# Heavy-Chain and Light-Chain Mutations Against an Archaeal Hsp90 Activator-Like Domain

Target, an Activator of Hsp90 ATPase homologue 1/2-like C-terminal domain-containing protein from Archaea: MSKTFAIEQSYYFKSAPEKVFNALTEPKSLERWFLSKAKLVPKKGGSFSFDWIGGYHMTGNVKRFEPNKTVSFSWTDKLESGKVAKTLASFEVSGKGKGTLLRLHHTGFKDPEHFAECSSRWGYYLTNMKSVLDHRTDLRSKYDW

Starting design, an antibody Fv with each chain numbered sequentially from its first residue: VH: DVQLQESGPSLVKPSQTLSLTCSVTGDFFFLFRWSWIRKFPGNRLEYMGYVRSSGSTYYNPSLKSRISITRDTSKNQYYLDLNSVTTEDTATYYCANFYAVYWGQGTLVTVSA VL: DIVLTQSPATLSVTPGNSVSLSCRASQSISNDLHWYQQKSHESPRLLIKFASLLQSGIPSRFSGSGSGTDFTLSINSVETEDFGMYFCQQRQNGHRTFGGGTKLEIK

The two are predicted to dock like this:
């Protein structure tokens, strides 16, 4: 058994847990911070089709779905080598004070470079999710770092 | 939105270095890889390579002894340097993002004595 | 390198008729085949990604099919703005290659 890596990240939102969970599971909400186009059937086994600004595309299925608490996605990346990498991206939502704690647990990475790149992408997009939900600002169209 | 624009000389002499700039407006480098693609007379397209915001690169093996792709994150620019050009390097040069959804308008570079 | 062979090299069609353009890969590329259109004096435009997925903003008369080594771009009821060059591209194994193109021209 080869070593695998897991991404662990946490974000606090001023928004209520239901709003945070809806931003992970509603296509129109996903398009506000994460995607350019989303299709998603929000239930265990439901399919999804995600397109990002810039042209990246992914399909998969919802692996776990607990309304307002948990959603997990089969995460299938096409690596530069041409190999397909299958990982599991899991989100947990819980109340914290007047807002919400979001935890990302993304497991099954076998390639260190893929792990590092995906970790950086989550940092950007989940920061943007916080900006959109809590500050009504989409960094994707305005931020030039 | 993302917009790309190529700039640089339209004429380069054989044996010199072809140097082009791509200016990018809109979303910036952190999440994108930025590439160069060229179209030869006769409509053949060739992927030349890309650079990440980190500075790491990929080069087409047929070019890797002569090509350099760099970036300047403070100016929102990527660069192509192609060394030791010949008339066979005459082409229209495009900058594009990695998935080639966004393209510059292209710049014709002629290599001629 | 993965070689993409497009056929025919030139395709003459009367507007309103339908056409199919072929792209054949020298080895399996799964569904990692993408179609571009380039009209005179324009940059290439992405039409179809991953063999069959229509890019946002592209008319529904364009469609793509195939997997493995044999791929087809179809245009139902060709319009006058559709004339130009069509290229396939593969992205397998990090090195990207294009087909030689098909010129779509008025009959």
């Amino acid at each position: 058994m080869s070593k695998t890596f897991a991404i662990e990240q946490s974000y606090y939102f001023k928004s209520a847990p239901e709003k945070v969970f809806n931003a992970l599971t509603e296509p129109k909400s996903l398009e506000r911070w994460f995607l350019s186009k989303a299709k998603l059937v929000p239930k265990k086994g439901g399919s999804f089709s995600f397109d990002w600004i810039g042209g990246y595309h992914m399909t998969g299925n919802v692996k776990r779905f607990e309304p307002n608490k948990t959603v997990s996605f089969s995460w299938t990346d096409k690596l530069e080598s041409g190999k397909v990498a299958k990982t599991l991206a899991s989100f947990e939502v819980s109340g914290k004070g007047k807002g919400t704690l979001l935890r990302l647990h993304h497991t099954g990475f076998k390639d260190p470079e893929h792990f590092a790149e995906c970790s950086s992408r989550w940092g950007y997009y989940l920061t943007n999710m916080k900006s959109v939900l809590d500050h009504r600002t989409d960094l994707r169209s305005k931020y030039d770092w | 939105d993302v917009q790309l624009q190529e700039s640089g000389p339209s004429l380069v002499k054989p044996s010199q270095t072809l140097s082009l700039t791509c200016s990018v407006t809109g979303d910036f480098f952190f999440l994108f890889r930025w590439s160069w693609i060229r179209k030869f007379p006769g409509n053949r397209l060739e992927y030349m390579g890309y650079v990440r915001s980190s500075g790491s690169t990929y080069y087409n093996p047929s070019l890797k002894s002569r090509i350099s792709i760099t970036r300047d994150t403070s100016k929102n620019q990527y660069y192509l340097d192609l060394n030791s050009v010949t008339t066979e390097d005459t082409a229209t040069y495009y900058c594009a993002n990695f998935y080639a959804v966004y393209w510059g308008q292209g710049t014709l570079v002629t290599v001629s004595a | 390198d993965i070689v993409l062979t497009q056929s025919p090299a030139t395709l003459s069609v009367t507007p309103g008729n339908s056409v199919s353009l072929s792209c054949r890969a020298s080895q399996s590329i799964s569904n990692d085949l993408h179609w571009y259109q380039q009209k005179s004096h324009e940059s290439p435009r992405l039409l179809i990604k991953f063999a069959s997925l229509l890019q946002s903003g592209i008319p529904s008369r364009f469609s793509g099919s195939g997997s493995g080594t044999d791929f087809t771009l179809s245009i139902n009821s060709v319009e006058t703005e559709d004339f130009g060059m069509y290229f396939c591209q593969q992205r397998q194994n990090g090195h990207r290659t294009f087909g030689g193109g098909t010129k779509l021209e008025i009959k």

Structures and outcomes here are computed, not measured: each change in binding reflects how a structure prediction model rates that variant's interface.

## Heavy-chain loops over the target's Ile53–Gly54 loop and acidic residues

Trial 1. The parent sequence is, for now, the starting design. What follows from tyrosine in place of heavy-chain Phe32, in CDR-H1?

Result: The variant is less likely to bind, by the model. Phe32 rests against the target's Ile53 and Gly54, and the model finds no reliable placement for Tyr32. Perhaps the added hydroxyl suits this largely nonpolar contact poorly.

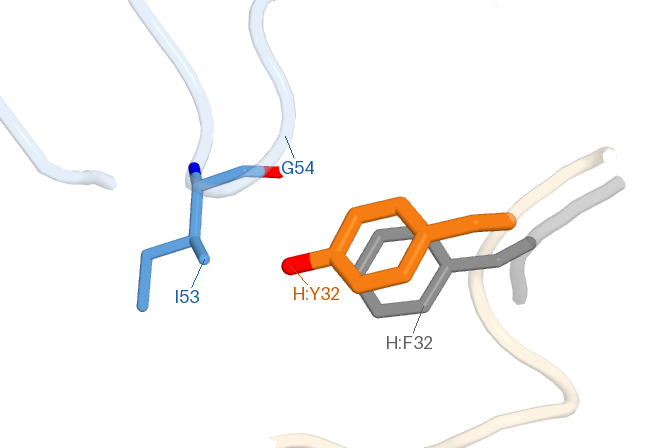
Tyrosine in place of heavy-chain Phe32 near the target's Ile53 and Gly54, with the old side chain gray, the new one orange and the target's residues blue. The close-ups each come from a single predicted structure, whose polar contacts are dashed; the text goes by what most predictions agree on, which may be fewer bonds.

Trial 2. What do two heavy-chain mutations do together: lysine in place of Arg52 in CDR-H2, and valine in place of Tyr102 in CDR-H3?

Result: This pair makes a poorer predicted binder. Arg52 forms salt bridges with the target's Glu80, Glu113 and Glu117, while Tyr102 lies against Ile53 and Gly54. Neither replacement is placed with confidence. Lysine keeps the positive charge and valine gives up an aromatic ring, but the trial cannot say which mutation matters.

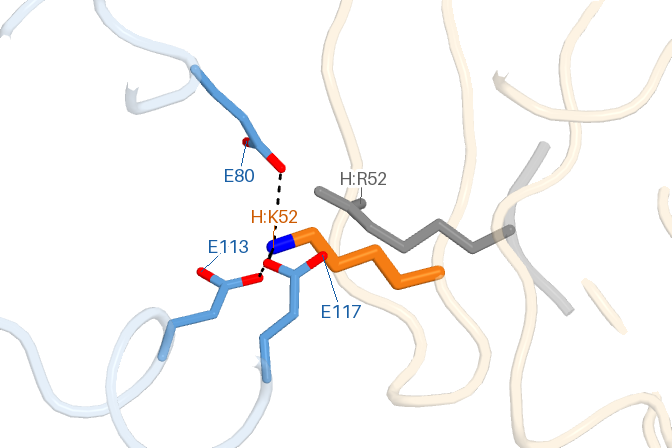
Lysine in place of heavy-chain Arg52, with the target's Glu80, Glu113 and Glu117.

Trial 3. Three heavy-chain mutations come together: isoleucine in place of Phe28 and tryptophan in place of Phe32, both in CDR-H1, and arginine in place of Tyr99 in CDR-H3. How does the variant compare with the parent sequence?

Result: By the model, it is less likely to bind. Phe28 has only a slight contact with the target's Asp144, but Phe32 covers Ile53 and Gly54, and Tyr99 covers Gly54, Gly55 and Tyr56. The new side chains have no dependable positions. Losing the aromatic ring at 99 may hurt, though the three effects cannot be separated.

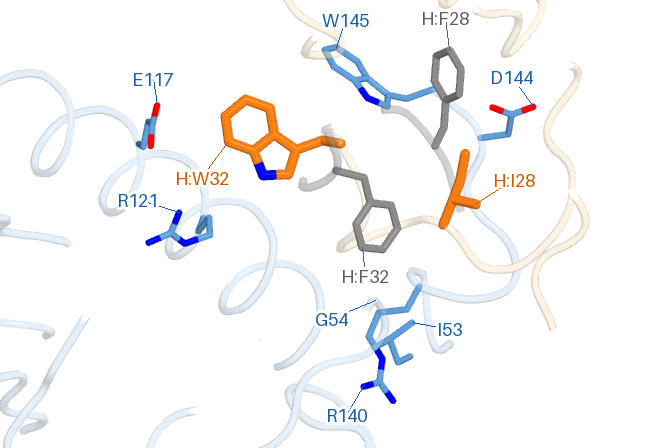
Tryptophan in place of heavy-chain Phe32 and isoleucine in place of Phe28, laid onto the earlier design's pose, with the target's Ile53, Gly54, Glu117, Arg121, Arg140, Asp144 and Trp145.

Trial 4. Now take valine in place of heavy-chain Leu31 (CDR-H1), histidine in place of Arg52 (CDR-H2) and arginine in place of Tyr102 (CDR-H3). Better, worse or level?

Result: Worse; the parent sequence remains the better predicted binder. Leu31 touches the target's Arg121, Tyr124 and Tyr125, Arg52 bridges the three glutamates, and Tyr102 meets Ile53 and Gly54. The model cannot settle any of the replacements. Histidine is a less dependable positive charge than arginine, which may contribute, but no single mutation can be blamed.

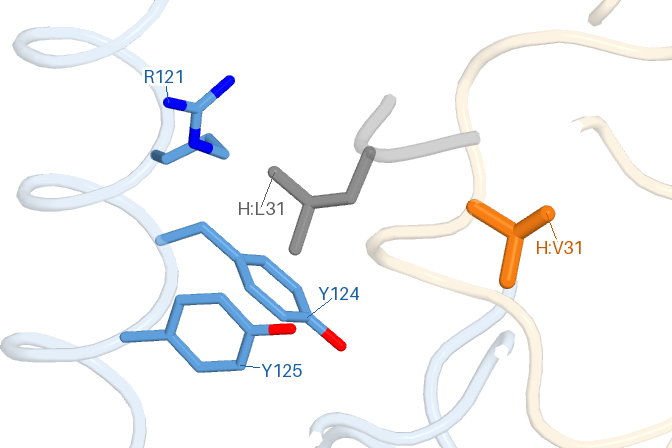
Valine in place of heavy-chain Leu31, laid onto the earlier design's pose, with the target's Arg121, Tyr124 and Tyr125.

## Heavy-chain CDR-H1 and light-chain CDR-L1 beside Glu80 and Lys78

Trial 5. Two charged residues change: tryptophan replaces heavy-chain Arg33 in CDR-H1, and tyrosine replaces light-chain Asp32 in CDR-L1. What does the model make of the pair?

Result: The variant is more likely to bind, by the model, and becomes the parent sequence. Arg33 has a salt bridge with the target's Glu80; Trp33 lies against Glu80 and Glu117 instead. Asp32 has a salt bridge with Lys78; Tyr32 rests on that lysine. Heavy-chain Asp27 loses its contact with Arg140. Broad aromatic surfaces may make up for the lost charge pairs, but the two mutations are not tested apart.

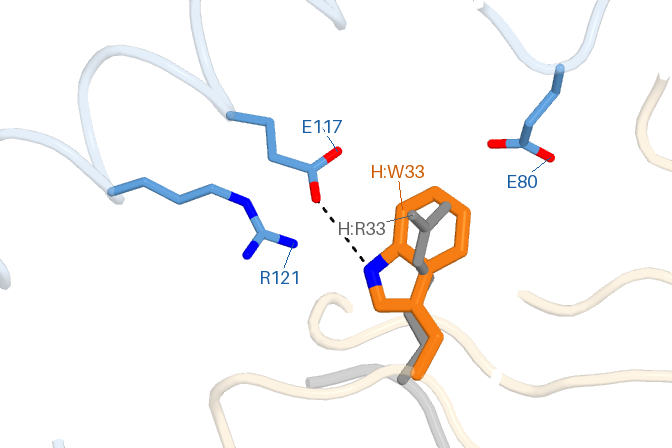
Tryptophan in place of heavy-chain Arg33, with the target's Glu80, Glu117 and Arg121.

## Heavy-chain CDR-H1 and light-chain CDR-L3 at the edges

Trial 6. What happens with leucine in place of heavy-chain Phe28 and proline in place of heavy-chain Phe30, both in CDR-H1?

Result: The double mutant is a poorer predicted binder. Phe28 lies against the target's Ile53 and Arg140, whereas Leu28 has only faint contacts with Tyr124, Arg140, Tyr143 and Asp144. Phe30 covers Tyr124 and Trp145; Pro30 keeps only Tyr124. The smaller, ringless proline may leave Trp145 uncovered, though the pair does not isolate its effect.

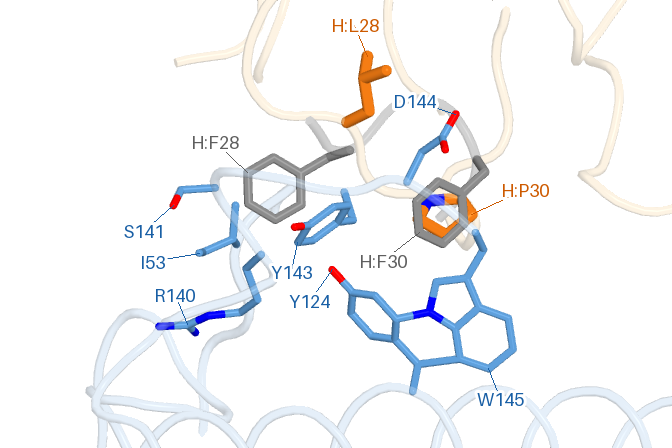
Leucine in place of heavy-chain Phe28 and proline in place of Phe30, with the target's Ile53, Tyr124, Arg140, Ser141, Tyr143, Asp144 and Trp145.

Trial 7. Leucine again replaces heavy-chain Phe28, now alongside two light-chain CDR-L3 mutations: tyrosine in place of Gln92 and threonine in place of Asn93. Where does this variant land?

Result: It is about as likely to bind as the parent sequence, by the model, so the parent stays. Leu28 keeps the target's Ile53 and gains Tyr124 but loses Arg140. Gln92 hydrogen-bonds to Lys78; Tyr92 lies against that lysine and hydrogen-bonds to it through its backbone. Residue 93 has only slight contacts either way, and heavy-chain Leu31 gains Arg121. Gains and losses may roughly cancel.

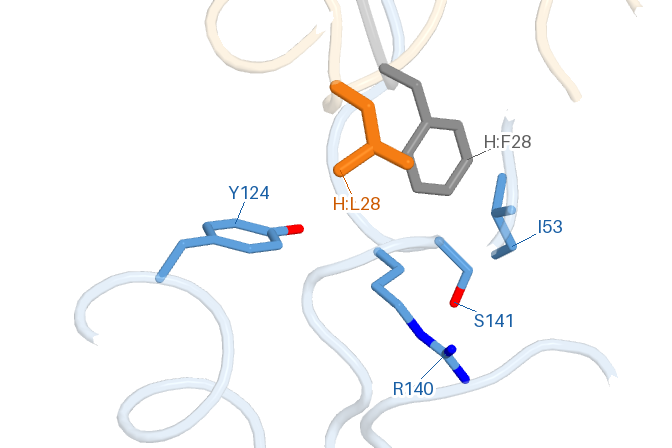
Leucine in place of heavy-chain Phe28, with the target's Ile53, Tyr124, Arg140 and Ser141.

Trial 8. What if only the light-chain mutations are made, tyrosine in place of Gln92 and threonine in place of Asn93, with heavy-chain Phe28 left alone?

Result: By the model, this variant is less likely to bind than the parent sequence. Tyr92 again swaps a side-chain hydrogen bond to the target's Lys78 for ring contact and a backbone hydrogen bond, while Thr93 stays a marginal neighbor of Glu80 and Ser81. The previous trial differs only by Leu28, which suggests that leucine helps in this setting.

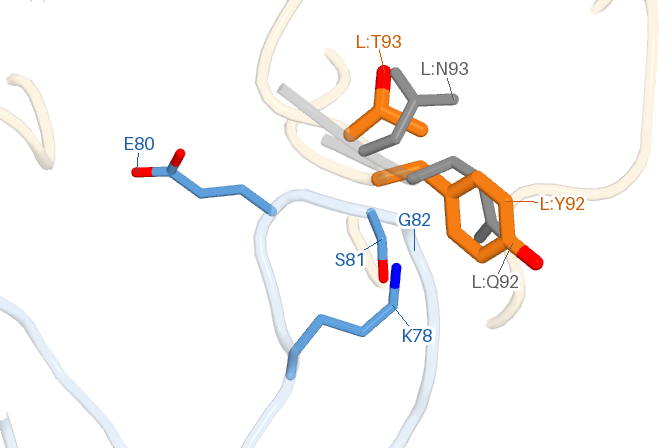
Tyrosine in place of light-chain Gln92 and threonine in place of Asn93, with the target's Lys78, Glu80, Ser81 and Gly82.

Trial 9. Leucine in place of heavy-chain Phe28 is now joined by threonine in place of light-chain Asn93 and alanine in place of light-chain Gly94, with Gln92 kept. What is the prediction?

Result: A better predicted binder, and the new parent sequence. Leu28 reaches the target's Ile53, Tyr124 and Arg140; Thr93 sits against Ser81; Ala94 keeps the backbone-to-backbone hydrogen bond with Glu80 and adds side-chain contact. Heavy-chain Asp27 gains Tyr143, and Ser53 gains a hydrogen bond to Glu117. Small side chains may fill this edge without crowding it, but credit is shared among the three.

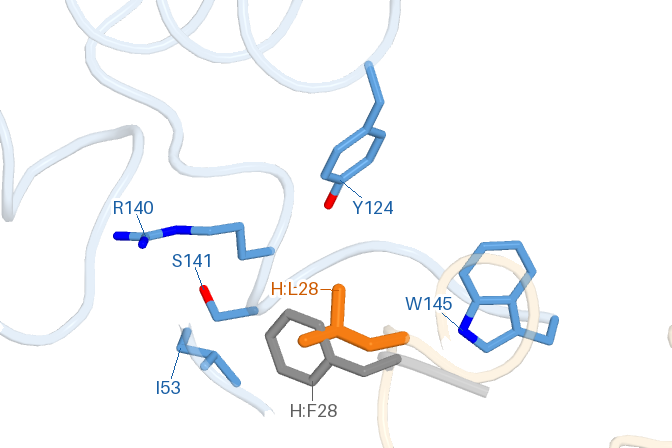
Leucine in place of heavy-chain Phe28, with the target's Ile53, Tyr124, Arg140, Ser141 and Trp145.

## Heavy-chain CDR-H1 and CDR-H2 along the target's helices

Trial 10. Three aromatic mutations enter the heavy chain: tryptophan in place of Leu31 and tyrosine in place of Phe32 in CDR-H1, and phenylalanine in place of Tyr50 in CDR-H2. How do they fare together?

Result: The variant is much less likely to bind, by the model. Leu31 touches the target's Tyr124 and hydrogen-bonds to Arg121 through its backbone, Phe32 covers Ile53 and Gly54, and Tyr50 contacts and hydrogen-bonds to Glu80. None of the new side chains is placed reliably. Phenylalanine lacks the hydroxyl needed for Tyr50's side-chain hydrogen bond, one possible cause among three.

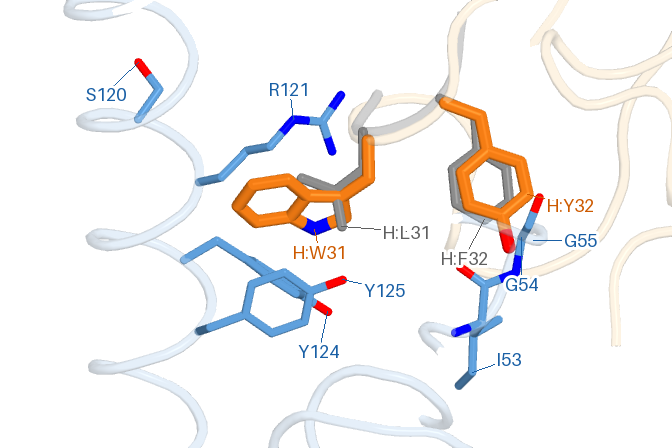
Tryptophan in place of heavy-chain Leu31 and tyrosine in place of Phe32, laid onto the earlier design's pose, with the target's Ile53, Gly54, Gly55, Ser120, Arg121, Tyr124 and Tyr125.

Trial 11. What does arginine do in place of heavy-chain Ser53, in CDR-H2?

Result: It makes a far poorer predicted binder. Ser53 hydrogen-bonds to the target's Glu117, and Arg53 has no trustworthy position. Opposite charge alone would seem to favor arginine near a glutamate, so its bulk may be the problem.

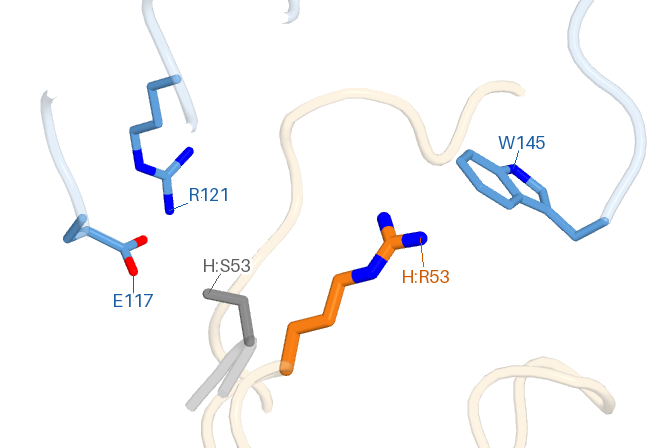
Arginine in place of heavy-chain Ser53, laid onto the earlier design's pose, with the target's Glu117, Arg121 and Trp145.

Trial 12. Lysine in place of heavy-chain Arg52, in CDR-H2, is now tried by itself. Does it change the prediction?

Result: Yes: the variant is more likely to bind, by the model, and becomes the parent sequence. Arg52 has a salt bridge with the target's Glu80 in this parent; Lys52 bridges both Glu80 and Glu113 and lies against Glu80. Leu31 gains Tyr125, while Leu28 loses Ile53. Keeping the positive charge while engaging a second acid may explain the gain. The same mutation did not help beside Val102 in the starting design, so its partner or the background may matter.

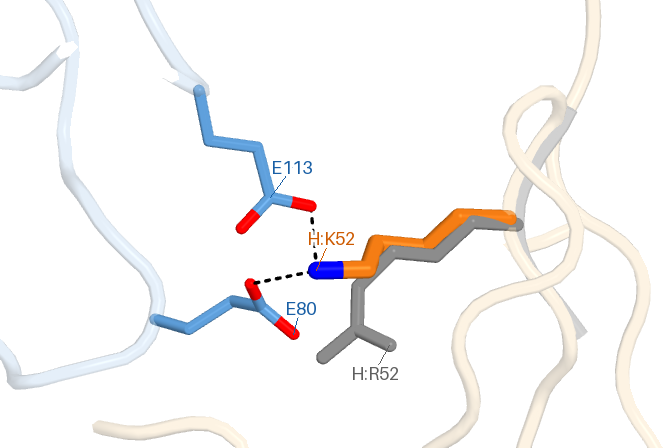
Lysine in place of heavy-chain Arg52, with the target's Glu80 and Glu113.

Trial 13. Next come alanine in place of heavy-chain Gly26, in CDR-H1, and tyrosine in place of heavy-chain Lys52. What becomes of the interface?

Result: The model rates this variant much less likely to bind. Gly26 has no steady contact with the target, but Lys52 holds the salt bridges to Glu80 and Glu113. Neither new residue is confidently placed. Tyrosine cannot supply lysine's positive charge, a likely factor, although Ala26 is not ruled out.

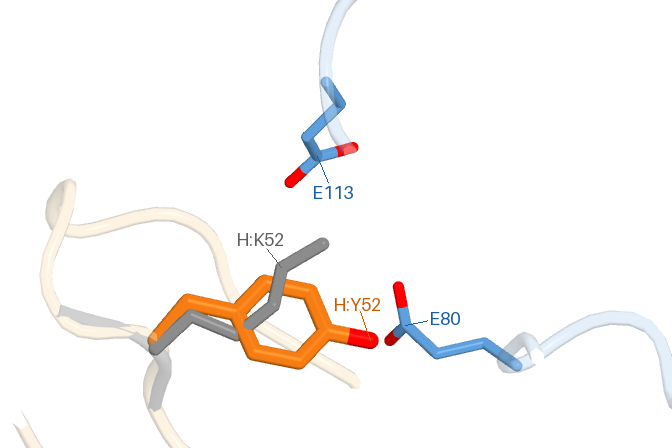
Tyrosine in place of heavy-chain Lys52, laid onto the earlier design's pose, with the target's Glu80 and Glu113.

## Light-chain CDR-L3 beside Lys78

Trial 14. What does tyrosine do in place of light-chain Gln92 when it is the only mutation?

Result: It gives a poorer predicted binder. Gln92 hydrogen-bonds to the target's Lys78 through both backbone and side chain. Tyr92 keeps the backbone bond and lies against the lysine, but the side-chain bond goes. Light-chain Arg91 gains a backbone hydrogen bond to Lys78, while Thr93 loses Ser81. Ring contact seems not to repay the lost polar one.

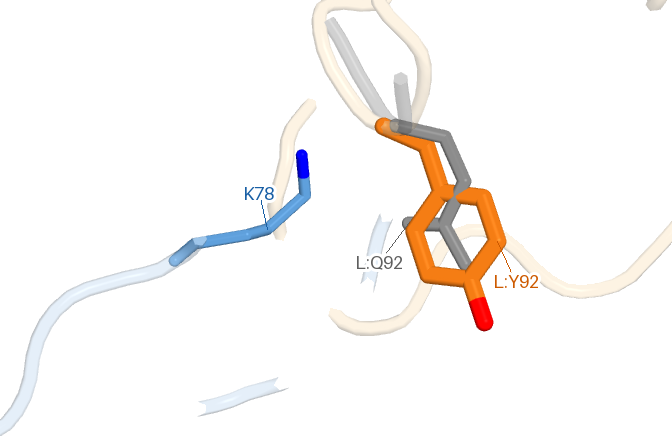
Tyrosine in place of light-chain Gln92, with the target's Lys78.

## The whole interface

The overall best is the parent sequence set in Trial 12. It carries heavy-chain Leu28, Trp33 and Lys52 and light-chain Tyr32, Thr93 and Ala94, and is a far better predicted binder than the starting design.

Final design: VH: DVQLQESGPSLVKPSQTLSLTCSVTGDLFFLFWWSWIRKFPGNRLEYMGYVKSSGSTYYNPSLKSRISITRDTSKNQYYLDLNSVTTEDTATYYCANFYAVYWGQGTLVTVSA VL: DIVLTQSPATLSVTPGNSVSLSCRASQSISNYLHWYQQKSHESPRLLIKFASLLQSGIPSRFSGSGSGTDFTLSINSVETEDFGMYFCQQRQTAHRTFGGGTKLEIK

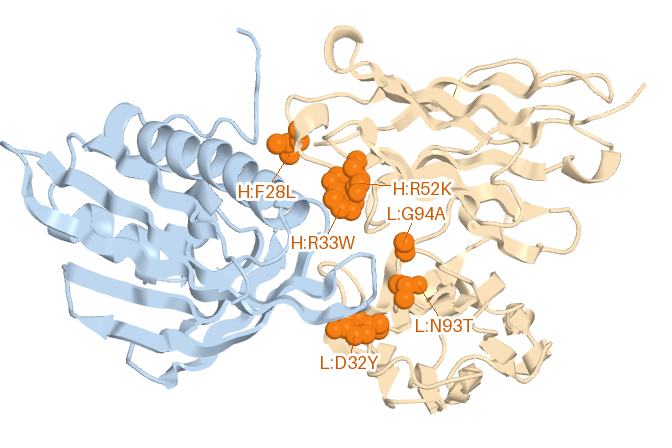
The whole final complex, with the target pale blue, the binder pale orange and the side chains that differ from the start shown as orange spheres.

## What this target wants from a binder

Over the target's Ile53–Tyr56 stretch, the predictions favor heavy-chain aromatics. Phe32 has the clearest support, since tyrosine alone lowers the prediction. Tyr99 and Tyr102 also belong here, though they were replaced only in groups.

Near the target's acidic residues, heavy-chain position 52 wants a positive charge, with lysine favored in the final background. Tyr50 adds a hydrogen bond to Glu80. Trp33 offers broad contact with Glu80 and Glu117, but its benefit was seen only together with light-chain Tyr32. Position 53 should stay small: arginine there is strongly disfavored.

Along the target's Tyr124 side, the predictions favor nonpolar heavy-chain residues: Leu28, Phe30 and Leu31. The evidence for the last two comes only from combined mutations.

On the light chain, Gln92 should keep its polar side chain for Lys78, because tyrosine alone does worse. Thr93 and Ala94 suit the edge by Glu80 and Ser81, though their separate shares are unknown. Lys49, which pairs with Asp51, and Phe50 and Leu53, which rest on His57, were never varied, so keeping them is the cautious choice.